Nanobody variants against the rRNA methyltransferase TlyA

The target is TlyA, a 16S/23S rRNA (cytidine-2'-O)-methyltransferase from Alphaproteobacteria: MAAAKLKIRLDELLVERGLAESRNQAKSFILAGNVFSNENRLEKVGKIVDYDVPLVIKGKDHVWVSRGGVKIDYAISYFGFDIGERVCLDLGASTGGFTHVLIERGAKKVYAVDVGYGQLDWKIRNSAEVIVLERTNARFLTSTEIPEPISFLCCDASFISLTKILPNSMGLVDSGGILLALVKPQFELDKKLVGKNGIIKDSSKHQLVCEKIYDWLDSFPNWSPIGIIESPIKGAKGNTEFFIAASKL

The starting binder is a 125-residue nanobody: QVQLVESGGGLVQAGGSLRLSCAASGSDPVIFTMGWYRQAPGKQRELVAAITFNGYTNYADSVKGRFTISRGNAKNTVYLQMNSLSVEDTAVYYCAAARAFDRFPLAREDFYDYWGQGTQVTVSS

This is the structural model for those sequences.
């Protein structure tokens, strides 16, 4: 008897074969461009494939719930920050890539803040260390939402300048605390200086933005910039991003 | 890929001056820190001077007051003005550049991502 070919969604098949732990992780692998059949990249999460299709995860070997984890894990290592036993604040938590890294590095607690709802990966949402603050605008955080001092503040926000989103949260950070934030040049420049497709390739514009944010941070009498590095991977549209680090005196 | 091209080396009498320059070519990465290292025969390579994009500098003690590092008007260009040269300044001088910023430009060689081929400076007595 010739059996009919079984069909299944790509994200479901990745989980069934043990290539991903969950459908959310499978979605992350697919959207990151890491899923291949032979030499063909498979980029649609809900693509219907044969049950017996060859599948491999290529490219990155990372365990984070999103590419954000790759970014911040690199930056924390570069600056040599110790996350152990810190109370952390994650602005723009989204799927939880930054929060995931902080947990794995021994954070005592992580406040995961996002304006949206339901984006945080189930594994991260249910971690004992994580306090979920969804439908929460990070611009207006106070000690009401964050009733204790923060010793590590990170930010991966889109569509807003760091100069708008950070100040209130910086006020919640204790002496000796660390700021580690993504600088996204496309969200710091005047709209007329950004290209039609929202991608900035001009390194002089990247430098202008990094200098602006540095000078802004340095203008706070109780904050001291530590350094700036380029993020190890591009943003979703291919934009170059940078990390800036600072300490609170 | 970034290539660093040094110029301005040569032979000079003790007490004289030279100006080295370094320009990055073929580069699109942001360069936050540039500097000069030197290596005399039989010696380890050592920092001479470094400068950040916003003007913070680090000088080796042996050159303070005699050497001045500066950024040029052109992006990713650095100069080293060397005055009151002595025979101990004889070395190959290397330009170095980093894609990272530190408020105190570091002397560690592994901080710098790009290196020039070097230019010889020879100080005769």
């Amino acid at each position: 008897m010739a059996a009919a070919k079984l069909k299944i969604r790509l994200d479901e098949l990745l989980v069934e074969r043990g290539l991903a732990e969950s459908r959310n992780q499978a979605k992350s692998f697919i959207l990151a461009g890491n899923v291949f059949s032979n030499e063909n990249r498979l980029e649609k999460v809900g693509k219907i494939v044969d049950y017996d299709v060859p599948l491999v995860i290529k490219g990155k070997d990372h365990v984070w719930v999103s590419r954000g984890g790759v970014k911040i894990d690199y930056a924390i290592s570069y600056f040599g920050f110790d996350i152990g036993e810190r109370v952390c604040l994650d602005l723009g938590a989204s799927t939880g890539g930054f929060t995931h890294v902080l947990i794995e590095r021994g954070a005592k607690k992580v406040y995961a803040v996002d304006v949206g709802y339901g984006q945080l990966d189930w594994k991260i949402r249910n971690s004992a260390e994580v306090i979920v603050l969804e439908r929460t605008n990070a611009r207006f955080l106070t000690s009401t939402e964050i009733p204790e001092p923060i010793s590590f503040l990170c930010c991966d926000a889109s569509f807003i300048s760091l100069t708008k989103i950070l100040p209130n949260s910086m006020g919640l950070v204790d002496s000796g605390g660390i700021l580690l934030a993504l600088v996204k040049p496309q969200f710091e420049l005047d709209k007329k200086l950004v290209g039609k497709n929202g991608i900035i390739k001009d390194s002089s514009k990247h430098q202008l933005v990094c200098e602006k944010i540095y000078d802004w941070l340095d203008s706070f009498p109780n904050w001291s910039p530590i350094g700036i590095i380029e993020s190890p991977i591009k943003g979703a549209k291919g934009n170059t991003e940078f990390f800036i680090a600072a300490s609170k005196l | 890929q970034v290539q660093l091209v040094e110029s301005g080396g040569g032979l000079v009498q003790a007490g004289g001056s030279l100006r080295l320059s370094c320009a990055a070519s073929g580069s699109d990465p942001v360069i936050f820190t540039m500097g000069w290292y030197r290596q005399a025969p039989g010696k380890q390579r050592e920092l001479v001077a470094a400068i950040t994009f916003n003007g913070y500098t680090n000088y080796a003690d042996s050159v303070k007051g005699r050497f001045t590092i500066s950024r040029g008007n052109a992006k990713n260009t650095v100069y080293l003005q060397m005055n009151s040269l002595s025979v101990e300044d004889t070395a190959v001088y290397y330009c170095a550049a980093a894609r990272a910023f530190d408020r105190f430009p570091l002397a560690r060689e592994d901080f710098y991502d790009y290196w020039g081929q070097g230019t010889q400076v020879t100080v005769s007595s």

The site on the target combines a helix (S203, H206, Q207, C210, E211, Y214) with strand residues S224 to E230 and F242, and includes Y78 and F79 from another helix. Numbering runs sequentially along each chain and follows no antibody scheme. All the complexes here are computer models, and the outcomes are predictions drawn from them, not measurements. Each mutant is made from, and compared with, the best design so far, called the working design.

The first change is F53->L in CDR2, where the phenylalanine rests against target E211, Y214 and I228. The predicted effect is strongly negative. No reliable binding pose emerges. Leucine is still hydrophobic, so the likely problem is the loss of a broad, flat ring that reaches both helix and strand.

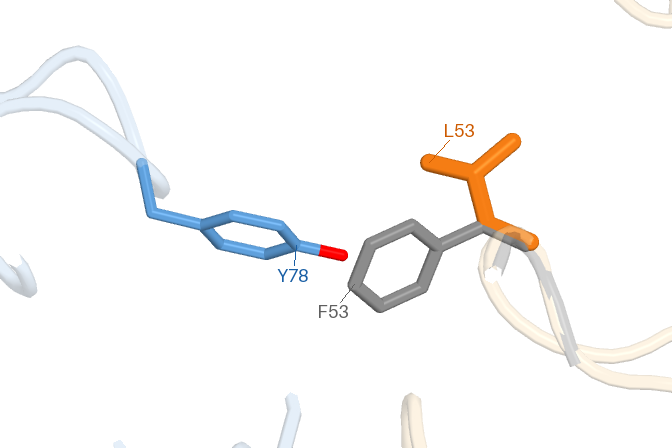
F53->L near target Y78, with the old binder overlaid on the new pose, the old side chain gray, the new one orange and the target blue. Only one of the repeated predictions is pictured each time, with dashes for its possible hydrogen bonds; some don't hold up in repeat predictions, and the text doesn't count them.

R99->E reverses a charge in CDR3, at an arginine that only grazes target I228, I229 and E230. Here the predicted effect is large and negative, and the binder's placement becomes uncertain. Repulsion from target E230 may contribute.

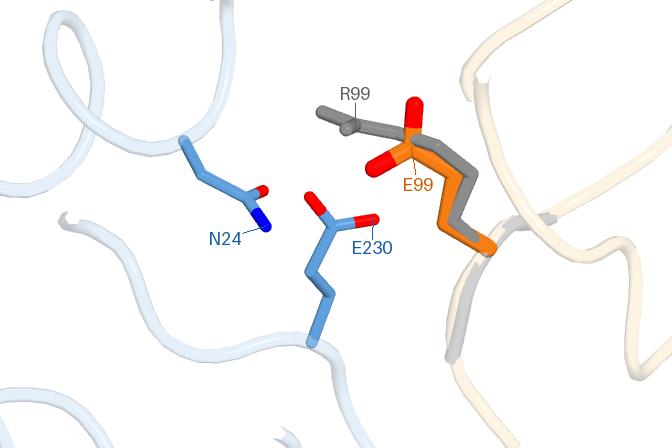
R99->E in overlay, with target N24 and E230.

F101->D replaces a CDR3 residue that lies against target Y214, G227 and I228 and shares a backbone hydrogen bond with I228. This has a strongly negative predicted effect, leaving no convincing complex. Aspartate probably both removes nonpolar surface and adds a charge that is costly to bury.

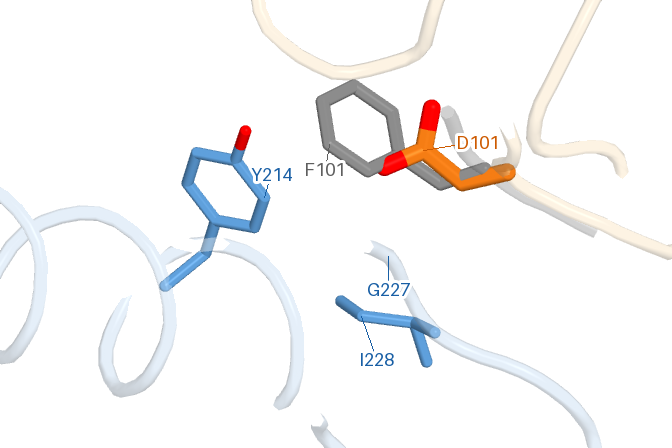
F101->D with target Y214, G227 and I228.

In CDR1, V30->S alters a valine nestled among target S203, H206, Q207 and F242. The predicted effect is sharply negative. The model cannot place the binder with confidence, perhaps because a small, polar serine fills that space poorly.

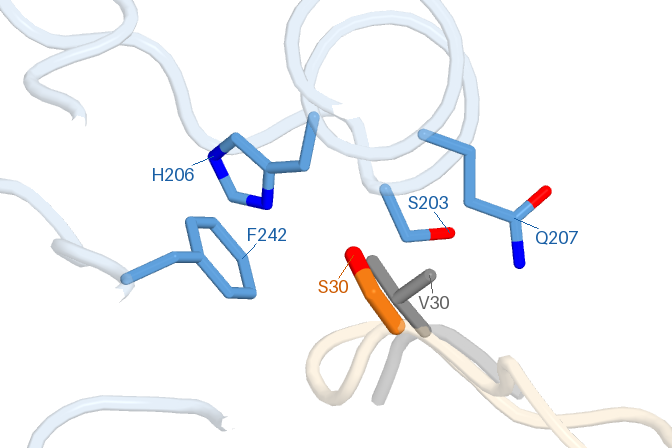
V30->S with target S203, H206, Q207 and F242.

F32->Y adds a hydroxyl to the CDR1 ring that contacts target C210, I228 and F242. The result is a large negative predicted effect, with no dependable pose. These largely nonpolar neighbors may offer the hydroxyl neither room nor a good hydrogen-bond partner.

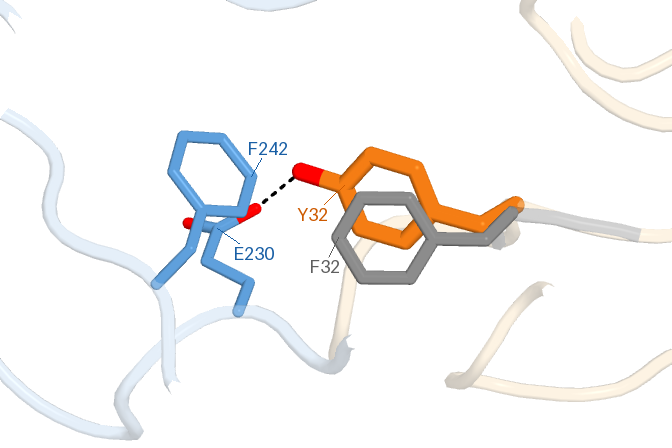
F32->Y in overlay, with target E230 and F242.

R99->N puts a short, neutral amide where the arginine brushes target I228, I229 and E230. Its predicted effect is strongly negative, and the binding pose is unresolved. Since asparagine is uncharged, repulsion cannot explain both results at this position. Losing the arginine's long hydrocarbon stem may matter too.

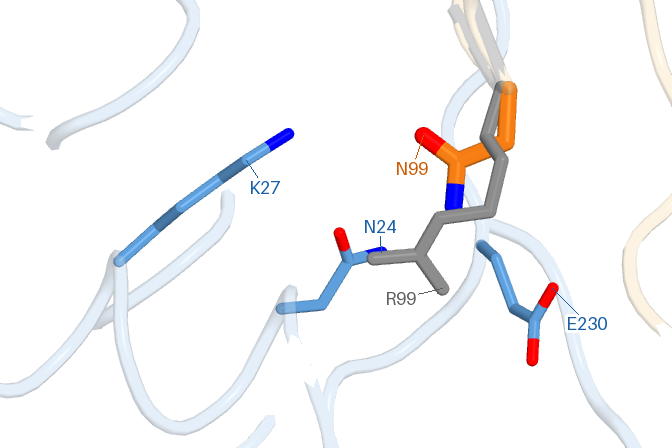
R99->N in overlay, with target N24, K27 and E230.

P29->S changes a CDR1 proline that has no consistent contact with the target. The predicted effect is positive, and S29 joins the working design. The serine hydrogen-bonds to target E230, while binder Y56 gains a hydrogen bond to target Y214. A hydroxyl is a natural partner for a carboxylate, and removing proline's backbone constraint may also help the loop settle.

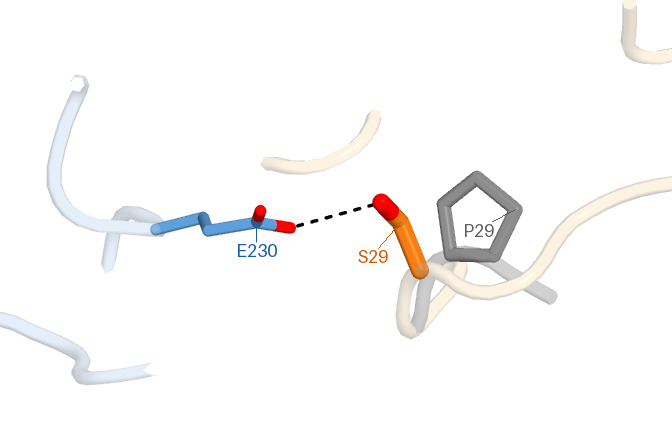
P29->S with target E230.

F32->W enlarges the ring that sits against target C210, I228 and F242. The predicted effect is negative, so F32 stays. Tryptophan keeps target C210 and I228 but trades F242 for Q207, and binder F53 loses its contact with target I228. The larger ring seems to disturb the packing around it.

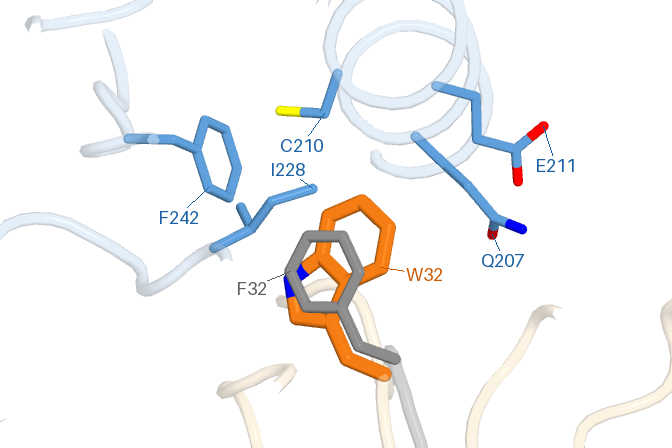
F32->W with target Q207, C210, E211, I228 and F242.

R99->L swaps the arginine skimming target I228, I229 and E230 for a nonpolar side chain. This has a positive predicted effect, and the working design now carries P29->S + R99->L. The leucine only grazes target E230, but binder F53 gains packing against target Q207 and C210, as does binder Y56 against target Y214. The benefit therefore looks indirect. Leucine may support the loops as the arginine's stem could, in a way that the polar glutamate and asparagine cannot.

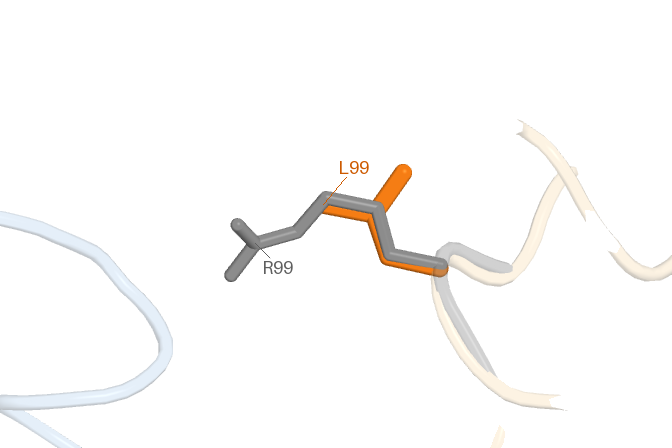
R99->L, with the old binder overlaid on the new pose.

F32->L puts a smaller, branched side chain in place of the ring touching target C210, I228 and F242. The predicted effect is heavily negative, and no trustworthy pose remains. Together with tyrosine and tryptophan, this suggests that the spot needs phenylalanine's size and shape as well as its hydrophobicity.

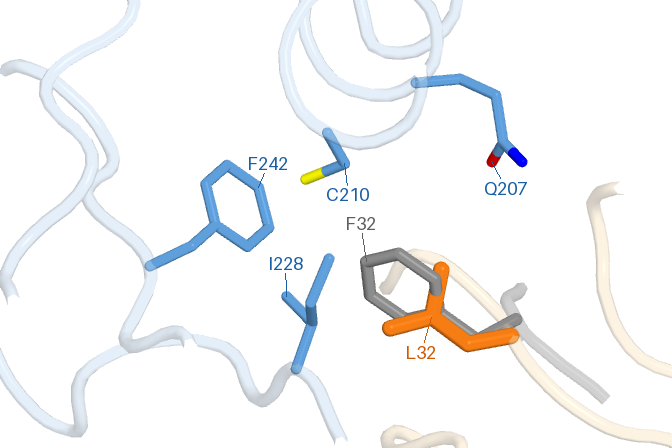
F32->L with target Q207, C210, I228 and F242.

F53->N replaces the CDR2 ring, which at this stage contacts target Q207, C210, E211 and I228. A strongly negative predicted effect follows, with the binder's position left in doubt. Like leucine, asparagine probably covers too little of this surface, and it is polar as well.

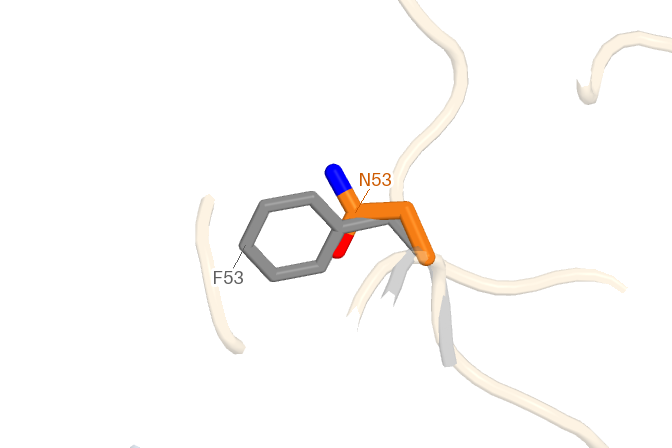
F53->N, with the old binder overlaid on the new pose.

F101->Y adds a hydroxyl to the ring lying on target Y214, G227 and I228. The predicted effect is strongly negative. Yet tyrosine keeps all that packing and the backbone hydrogen bond to target I228, and even adds a hydrogen bond to target Y214. The contacts do not explain this result, which shows that an extra hydrogen bond need not improve a design.

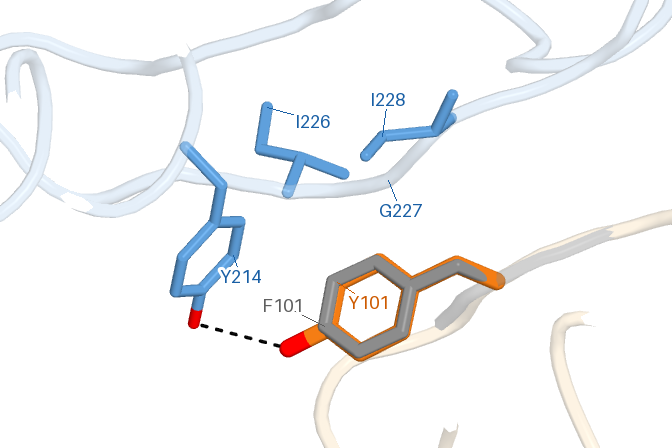
F101->Y with target Y214, I226, G227 and I228.

A100->T changes a CDR3 alanine in light contact with target Y78, I228 and I229. Its predicted effect is large and negative, and no well-defined complex is found. A branched side chain may crowd the target strand just where neighboring binder F101 makes its backbone hydrogen bond.

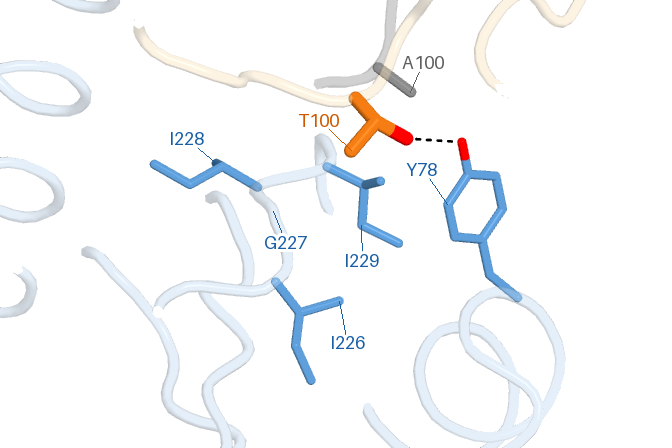
A100->T with target Y78 and I226 to I229.

P105->R replaces a CDR3 proline that makes no lasting target contact. The predicted effect is strongly positive, and R105 is carried forward. The arginine itself only brushes target Y78. Elsewhere, binder F53 gains packing against target Y214, and binder F104 against target I226. Binder Y56 loses its packing and hydrogen bond with target Y214, and binder R103 loses its salt bridge to target D218. Removing the proline plausibly lets CDR3 lie better along the strand, though this mutant cannot separate that from an effect of the arginine.

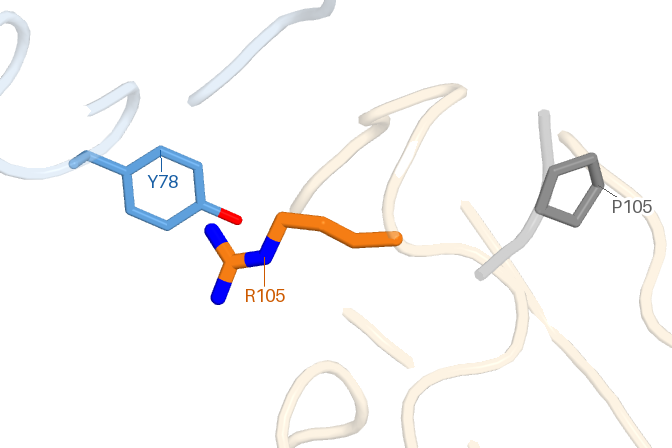
P105->R in overlay, with target Y78.

F101->W puts a larger ring where phenylalanine meets target Y214, G227 and I228. The predicted effect is roughly neutral, so the working design keeps F101. Tryptophan retains those contacts and the backbone hydrogen bond and also reaches target P225 and I226, while binder F53 loses target C210. These gains and losses may cancel. Bulk alone is thus unlikely to be the trouble with tyrosine here.

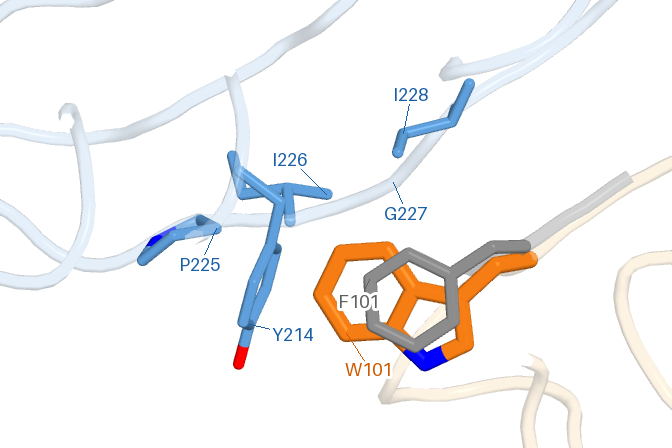
F101->W in overlay, with target Y214 and P225 to I228.

The best design overall is P29->S + R99->L + P105->R, which ranks far above the start in predicted binding and has a confidently modeled interface: QVQLVESGGGLVQAGGSLRLSCAASGSDSVIFTMGWYRQAPGKQRELVAAITFNGYTNYADSVKGRFTISRGNAKNTVYLQMNSLSVEDTAVYYCAAALAFDRFRLAREDFYDYWGQGTQVTVSS

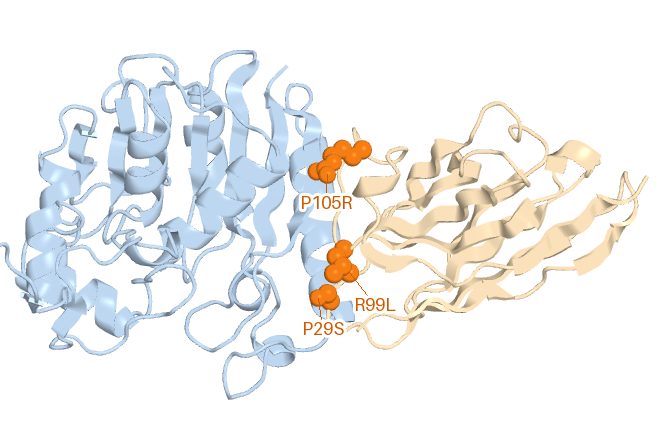
The final complex, with the target pale blue, the binder pale orange and the side chains from P29->S + R99->L + P105->R as orange spheres.

For this target, the predictions favor a hydrophobic core spanning helix and strand. Binder V30 supplies a compact nonpolar group beside target H206 and F242, while binder F32, F53 and F101 converge on target I228. Phenylalanine is the best residue tried at binder positions 32 and 53, and position 101 accepts phenylalanine or tryptophan.

Around that core, the models favor a binder with a small hydrogen-bond donor at 29 facing target E230, a nonpolar leucine at 99, a small alanine at 100 and arginine over proline at 105. In that arrangement, binder R103 hydrogen-bonds to target S224 and the backbone of P225 and I226, binder F104 covers target I226, and binder N54 rests on target Y214. The predictions argue against shrinking the core side chains or making them polar, against tyrosine at 32 or 101, against extra bulk at 32 or 100, and against glutamate or asparagine at 99.